# A nanobody against a bacteriophage protein

Target, a bacteriophage protein: MSTIVYGILSESGLVALRGEPVEIENNAGMTFGIHCNARKRPDDEQRFVVTNIETGMRAGWGATRDAAIASARQRVRDAIKRGTLARTLEAGIKTRDEILTRRDNAVMEGAA

Starting nanobody, numbered sequentially along the chain: EVQLVESGGGLVQPGGSLRLSCAASGRTLLILAQGWFRQAPGQEREFVALIYWRTGQADYSDSAKGRFTISRDNAKNTVYLQMNSLKPEDTGVYFCAATQSLFSEIDYWGQGTQVTVSS

Predicted starting complex, target first:
Amino acid sequence: MSTIVYGILSESGLVALRGEPVEIENNAGMTFGIHCNARKRPDDEQRFVVTNIETGMRAGWGATRDAAIASARQRVRDAIKRGTLARTLEAGIKTRDEILTRRDNAVMEGAA
Amino acid sequence: EVQLVESGGGLVQPGGSLRLSCAASGRTLLILAQGWFRQAPGQEREFVALIYWRTGQADYSDSAKGRFTISRDNAKNTVYLQMNSLKPEDTGVYFCAATQSLFSEIDYWGQGTQVTVSS
């Protein structure tokens, strides 16, 4: 079974889950995973979610695995055409870093 | 569960200025970018400007470049659109928008504020 563990970003930090690697061509070194959101109904449009692993943020989704991958692939292609992929990645990393810093501060305060 | 509330629309003469505001509330930590779209009667919504919350980088439509400036007040979770040199073609409803995903369509919309540039 080809599974990987990666985090998805929430307001409380990264939430670990198991998914599968997904190859999406890009020019910024971005890597992706796909998982099934078991808390959604089988026909939910966000049943399958493609995540950028570096940021933990959603890159695409769909009611099926193939629809989720297609949506993420198209959005990455569009960002490459607009020349915005690298700045989007930087913004996502800063969002992740701010949330993780906030969580680390809360943990240190509770430990003290 | 983000709420976006716009203000600052109105009636101005061609060549005039307006400053739109959009306050975000609710689960705002995951907001990646916030910005503005507009819709003229009988037309599709069109992109105007977007600012990434944590980098401050901004993107503009061709029609907005050089005339409009988007900015963010970090303390108030509020994004502003300063619109200068307004033209009748800028008339429409301006919607605040926010996204919590890297490349997705907009996740949240405001109710809109009317901007009218009458000649």

All structures and binding outcomes here are computational predictions, and none has been measured.

## The three binding loops

The first mutant changes the binder by Leu30Asn, Ile31Ser and Phe103Trp. In CDR1, Leu30 lies against target residues Leu9 to Glu11 and Ile99, while Ile31 grazes target Thr95. Phe103, in CDR3, fills a largely hydrophobic pocket lined by the target's Met30, Ala59, Arg75, Val76, Ala79, Leu85 and Thr88. Predicted affinity falls sharply, and no reliable pose emerges. Stripping nonpolar surface from CDR1 while enlarging the pocket residue may be too disruptive, but the effects cannot be separated.

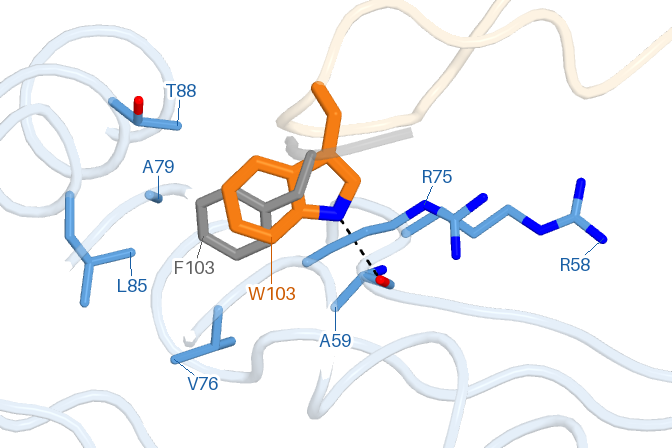
Phe103Trp among target Ala59, Arg75, Val76 and Leu85, with the old side chain gray, the new one orange and target residues blue. Here and below, any dashes link polar atoms that lie close in one sampled model; a bond that most other predictions lack is treated as absent in the text.

The starting design remains the incumbent, the best so far, and next receives Arg54Asn and Gln57Ser in CDR2. Arg54 rests on target Lys94, hydrogen-bonds to Thr95 and forms a salt bridge with Glu98; Gln57 touches target Arg87. The pair is predicted to weaken binding. Ser57 still meets Arg87 and Asn54 keeps the hydrogen bond, but the short, neutral amide gives up the salt bridge, which is the likely cost.

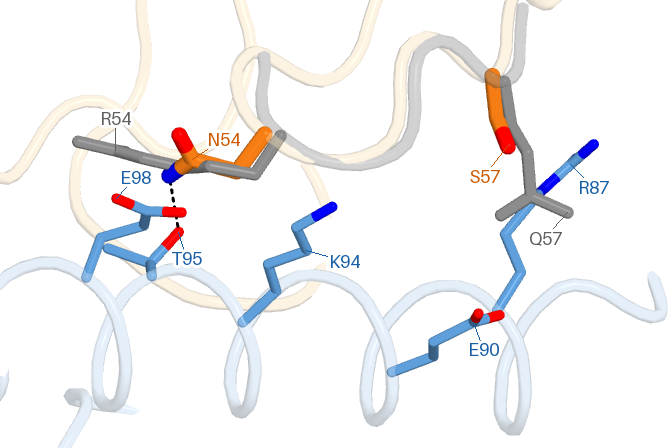
Arg54Asn and Gln57Ser beside target Arg87, Lys94, Thr95 and Glu98.

Arg54Tyr puts an aromatic ring at the same site, accompanied by Ser101Asn and Ser104Asn in CDR3. Ser101 lies against target Arg58 and Trp61, whereas Ser104 has no steady partner. This mutant is expected to be a weaker binder. The asparagines leave the contacts at their positions unchanged. Tyr54 covers target Lys94, Thr95 and Glu98 without the salt bridge or hydrogen bond, and binder Tyr52 loses its hydrogen bond to target Thr88. Packing alone seems a poor substitute for arginine's polar interactions.

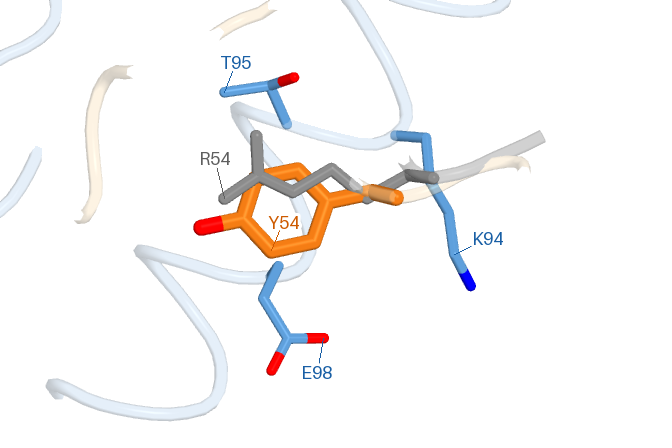
Arg54Tyr against target Lys94, Thr95 and Glu98.

Phe103Ser, Ser104Lys and Glu105Val rewrite a stretch of CDR3, covering the pocket residue, its uncommitted neighbor and a glutamate that just brushes target Arg75. Together they are predicted to be strongly deleterious, and the binder cannot be placed with confidence. Serine would leave the hydrophobic pocket mostly empty, the most plausible of the possible causes.

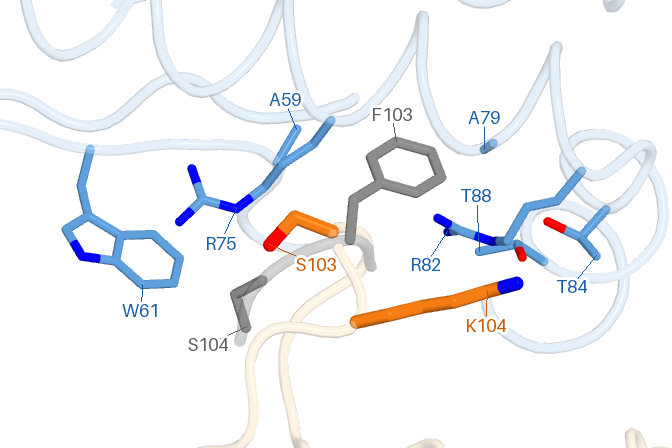
Phe103Ser and Ser104Lys laid onto the earlier design's pose, near target Ala59, Trp61, Arg75 and Thr88.

## Around target Met57

Leu32Asn is paired with Gln57Ser, the CDR2 mutation facing target Arg87. Leu32, in CDR1, touches target Met57 and Ala91. Predicted affinity rises, and this mutant becomes the incumbent. Asn32 stays against Met57 and adds a hydrogen bond to target Thr95, while Ser57 retains its contact with Arg87. A few contacts lapse elsewhere, including the backbone hydrogen bond from binder Leu29 to target Glu11. An amide plausibly suits this spot because a threonine hydroxyl is within reach, though Ser57 may share the credit.

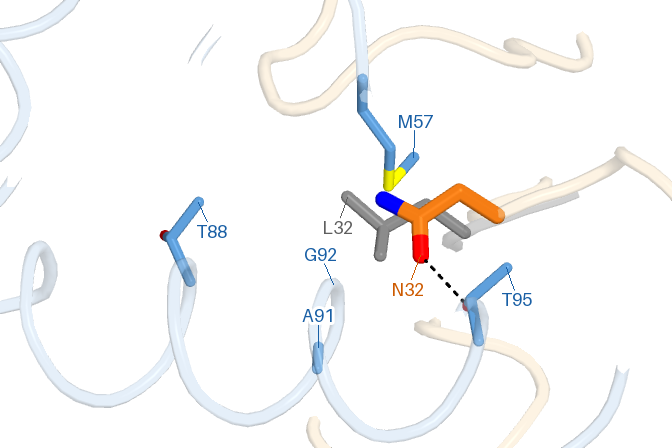
Leu32Asn near target Met57, Ala91 and Thr95.

On this background come Asn32Asp, Leu102Asp and Asp107Leu. Besides the new asparagine, they replace two CDR3 residues: Leu102, which nestles against target Asn52, Met57 and Thr88 and shares a backbone hydrogen bond with target Arg58, and Asp107, which forms a salt bridge with that arginine. The set is predicted to destabilize the complex severely, leaving no dependable pose. It would bring two carboxylates close to a nonpolar methionine and remove an ion pair, and either could be costly.

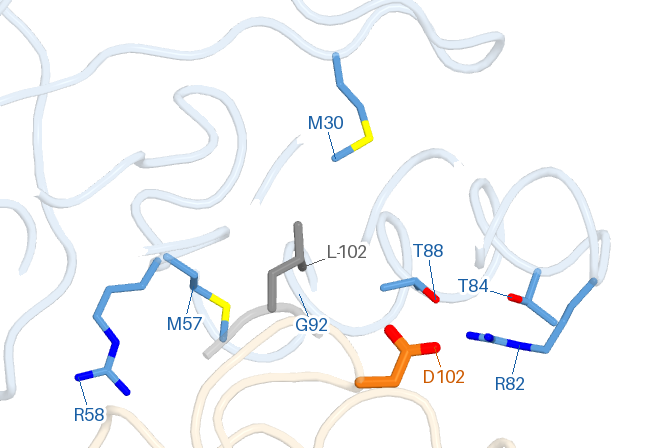
Leu102Asp laid onto the earlier design's pose, near target Met57, Arg58 and Thr88.

The next mutant combines Arg54Lys, at the salt bridge to target Glu98, with Leu102Val and Glu105Arg. In the incumbent, Glu105 lies on target Trp61 and pairs with Arg75. A large loss of affinity is predicted. Lys54 preserves its salt bridge and Val102 its backbone hydrogen bond, but the shorter valine trades target Asn52 and Thr88 for Ala59. Arg105 hydrogen-bonds to target Ser71 while placing a positive charge next to Arg75. Repulsion and looser packing probably both contribute.

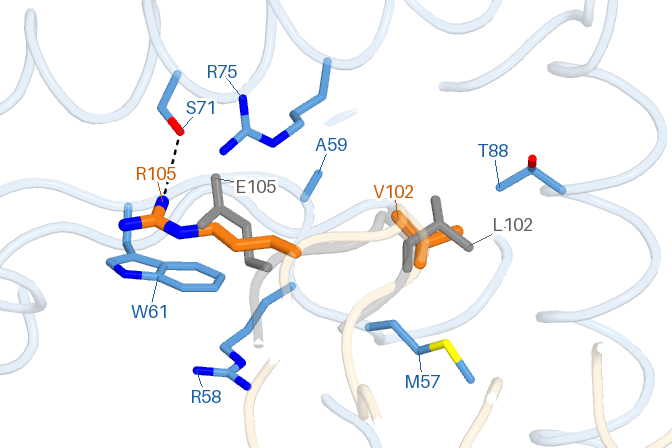
Leu102Val and Glu105Arg among target Met57, Arg58, Ala59, Ser71 and Arg75.

## The charged rim and the pocket

Leu30Ile, Arg54Trp and Asp59Asn alter the binder's contact with target Leu9 to Glu11 and two salt bridges, Arg54 to target Glu98 and Asp59 to target Arg87. The mutant is expected to be a much weaker binder, and its pose shifts. Ile30 keeps its partners and adds target Ile99, but both salt bridges vanish and Asn59 finds no steady contact. Trp54 reaches target Glu11, Ile99 and Arg102, the very residues that binder Leu29 now loses. The bulky ring may displace CDR1, compounding the loss of charge pairing.

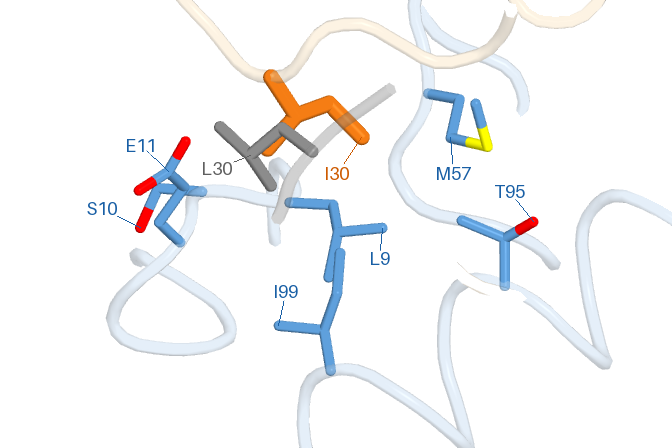
Leu30Ile beside target Leu9, Ser10, Glu11 and Ile99.

Leu29Lys and Glu105Met follow. Leu29 touches target Glu11, Ile99 and Arg102, and Glu105 is the partner of target Arg75. The combination is predicted to be neutral, so the incumbent stays. Lys29 retains only Glu11, while Met105 gives up the salt bridge but spreads over target Arg58 to Trp61 as well as Arg75. Gains and losses may cancel, or both positions may simply be tolerant.

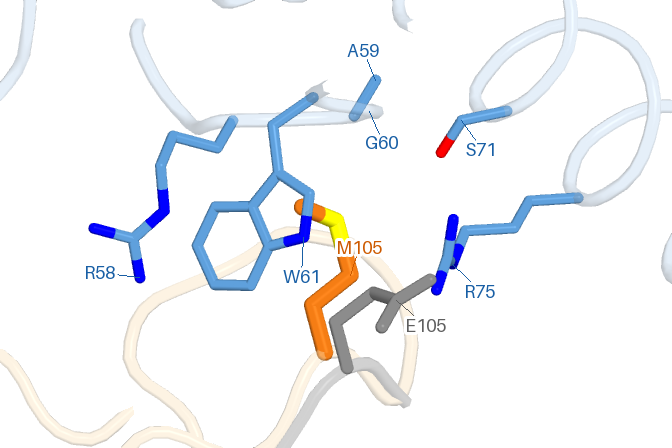
Glu105Met alongside target Arg58, Ala59, Gly60, Trp61 and Arg75.

Arg54His, Leu102Asn and Phe103Ser replace the partner of target Glu98, the leucine on target Met57 and the ring in the pocket. They are predicted to weaken binding greatly, and no credible pose is found. Two adjacent hydrophobic side chains become polar, and histidine is short and mostly uncharged, so the binder probably loses several supports at once.

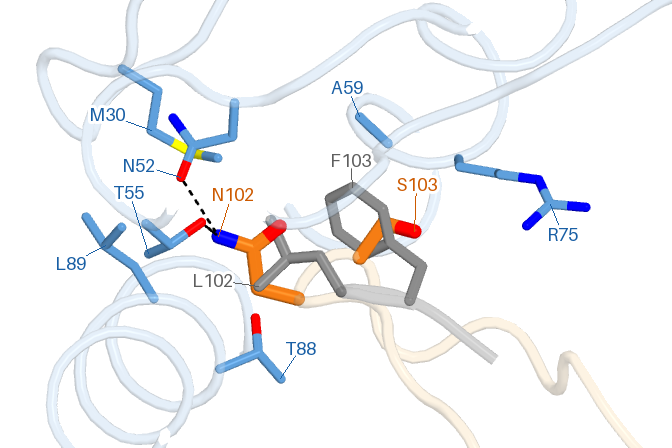
Leu102Asn and Phe103Ser near target Met30, Asn52, Ala59, Arg75 and Thr88.

Asn32Leu restores the original residue at the hydrogen bond to target Thr95. It comes with Phe103Leu, where the incumbent's ring contacts target Ala59, Arg75, Val76, Leu85 and Thr88. Here predicted affinity falls. Leu32 regains target Ala91 but cannot hydrogen-bond to Thr95, and Leu103 no longer reaches Leu85 or Thr88. Hydrophobic character may be insufficient without the size to span the pocket, although the reversal at position 32 could also account for the decline.

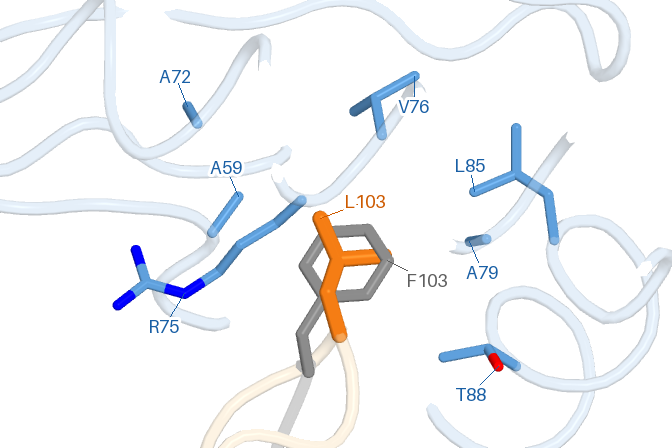
Phe103Leu among target Ala59, Arg75, Val76, Leu85 and Thr88.

Phe103Trp returns to the pocket, now with Arg54Gln and Asp59Gln at the salt bridges to target Glu98 and Arg87. The trio is predicted to be highly deleterious. Trp103 keeps the phenylalanine's contacts and adds a hydrogen bond to the backbone of target Ala59, so the pocket can apparently hold it. Gln54 still touches Glu98 and Gln59 only skims Arg87, but neither is charged. The missing ion pairs are the likelier explanation.

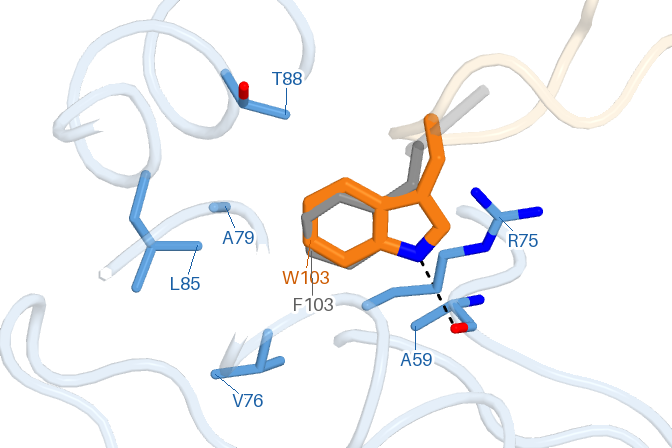
Phe103Trp surrounded by target Ala59, Arg75, Val76, Leu85 and Thr88.

## The helix from target Arg87 to Glu98

Thr55Ile and Ala58Thr in CDR2 are combined with Ser101Asn. Binder Thr55 sits on target Glu90, Ala91 and Lys94, binder Ala58 makes glancing contact with target Arg87, and Ser101 touches target Arg58. These mutations are predicted to strengthen binding, and all three pass into the new incumbent. Ile55 extends its packing to Arg87, Asn101 adds target Trp61, and Thr58 remains peripheral. Binder Thr28 and Leu29 also recover backbone hydrogen bonds to target Glu11, though binder Arg27 loses a salt bridge to it. Isoleucine plausibly suits the alanine and the aliphatic stems of the charged helix residues, but its contribution is not isolated.

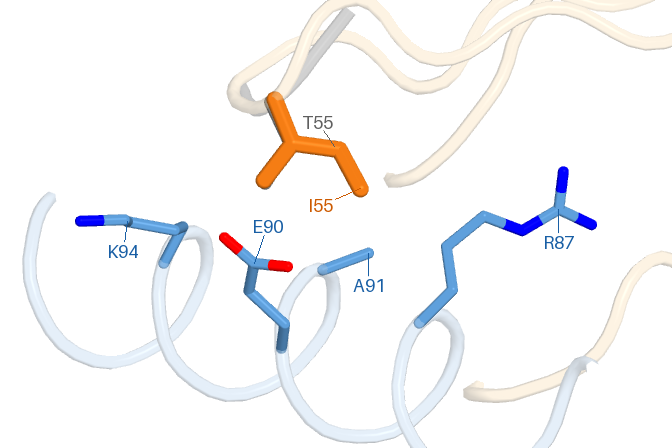
Thr55Ile against target Arg87, Glu90, Ala91 and Lys94.

Ile55Thr undoes that helix mutation, alongside Arg54Tyr and Glu105Thr at the salt bridges to target Glu98 and Arg75. The result is expected to be a weaker binder. Binder Thr55 reaches only target Ala91 and Lys94, Tyr54 again packs without polar bonds, and Thr105 exchanges its salt bridge for a hydrogen bond to Arg75. The CDR1 backbone bonds to target Glu11 disappear too. A looser CDR2 grip on the helix is a reasonable explanation.

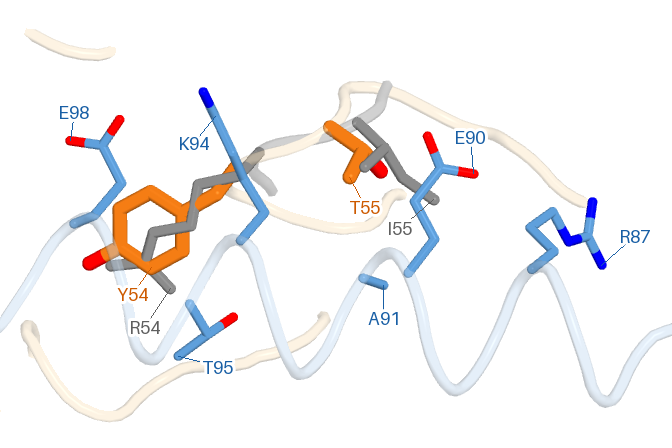
Arg54Tyr and Ile55Thr along target Arg87, Ala91, Lys94, Thr95 and Glu98.

Ile55Gln, Asn101Val and Leu102Ser change the isoleucine on the helix, the asparagine against target Arg58 and Trp61, and the leucine that now touches target Asn52, Thr55, Met57 and Thr88. Predicted affinity drops steeply, with no trustworthy pose. Making two nonpolar contacts polar may be responsible, in keeping with the earlier polar replacements of Leu102.

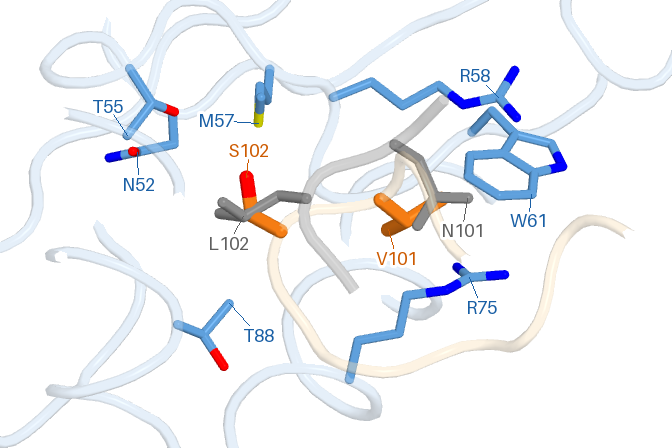
Leu102Ser and Asn101Val near target Asn52, Met57, Arg58, Trp61 and Thr88.

Arg54Thr and Asp107Thr replace the charged partners of target Glu98 and Arg58, respectively. The pair is predicted to destabilize the complex markedly. Thr54 stays on the helix without the salt bridge or the hydrogen bond to target Thr95, and Thr107 has no lasting contact. New interactions appear, including a hydrogen bond from binder Asn101 to target Arg58, but the CDR1 backbone bonds to target Glu11 are lost. The gains seem too small to replace two ion pairs.

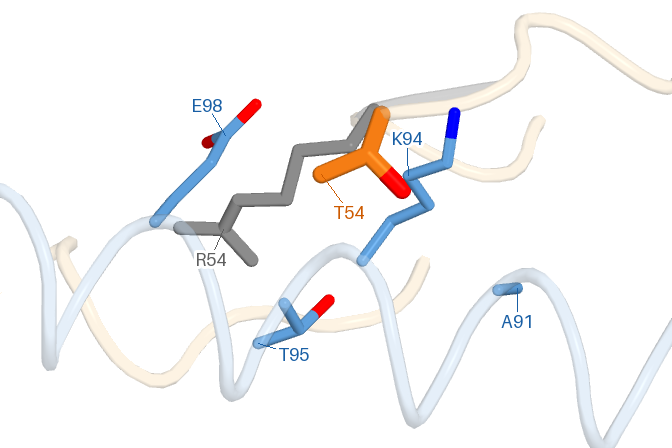
Arg54Thr beside target Ala91, Lys94, Thr95 and Glu98.

Tyr52Phe, Ile55Phe and Asp59Gly all affect CDR2 residues that meet target Arg87: Tyr52 and Ile55 by packing, Asp59 through a salt bridge. A far weaker binder is predicted. Phe55 preserves the isoleucine's contacts, but Phe52 touches only target Ala91 and Gly59 has no stable partner. Binder Ser57 also parts from Arg87, and Arg54 loses its hydrogen bond to target Thr95. The cluster around Arg87 appears to unravel, perhaps aided by the flexibility of glycine.

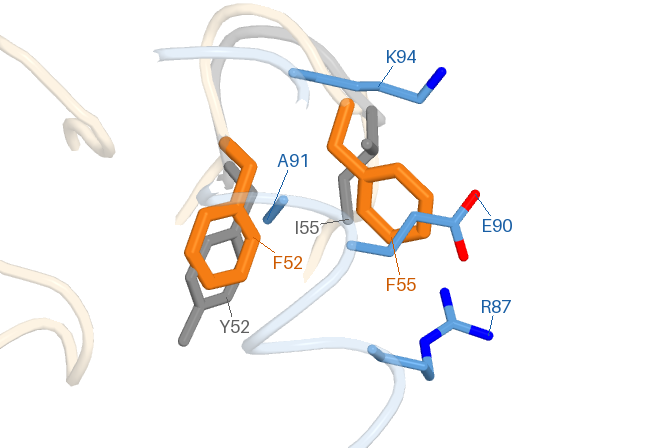
Ile55Phe and Tyr52Phe against target Arg87, Glu90, Ala91 and Lys94.

The best design overall carries Leu32Asn, Thr55Ile, Gln57Ser, Ala58Thr and Ser101Asn. It has a confidently modelled interface and is expected to bind much more strongly than the starting nanobody.

Its sequence is: EVQLVESGGGLVQPGGSLRLSCAASGRTLLINAQGWFRQAPGQEREFVALIYWRIGSTDYSDSAKGRFTISRDNAKNTVYLQMNSLKPEDTGVYFCAATQNLFSEIDYWGQGTQVTVSS

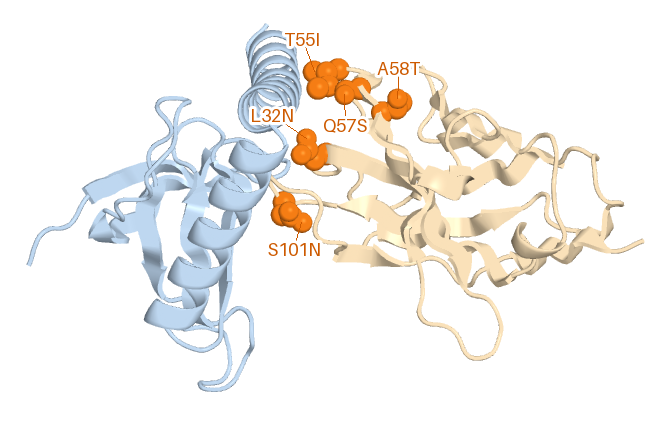
The final complex, with the target pale blue, the binder pale orange and side chains that differ from the start shown as orange spheres.

## What the target asks of a binder

The predictions favor a hydrophobic center in CDR3: Leu102 against target Met57, with its backbone bonded to Arg58, and Phe103 spanning the pocket from target Ala59 to Leu85. Around it they favor complementary charges, with binder Arg54 on target Glu98, Asp59 on target Arg87 and Asp107 on target Arg58. Every mutant that replaces one of these five binder residues is predicted to be weaker, although each also carries other mutations.

Along the target helix, the favored design offers nonpolar Ile55 and aromatic Tyr52, with Asn32 hydrogen-bonding to target Thr95 and Ser57 to target Arg87. Asn101 rests against target Trp61, and CDR1 holds target Glu11 through its backbone and the packing of Leu29 and Leu30. Binder positions 29 and 105 show some latitude, at least when changed together.

The predictions argue against small or polar side chains at binder positions 102 and 103, neutral replacements at 54, 59 and 107, and a positive charge at 105 beside target Arg75. In these models, extra contacts from a larger ring do not make up for lost charge pairs.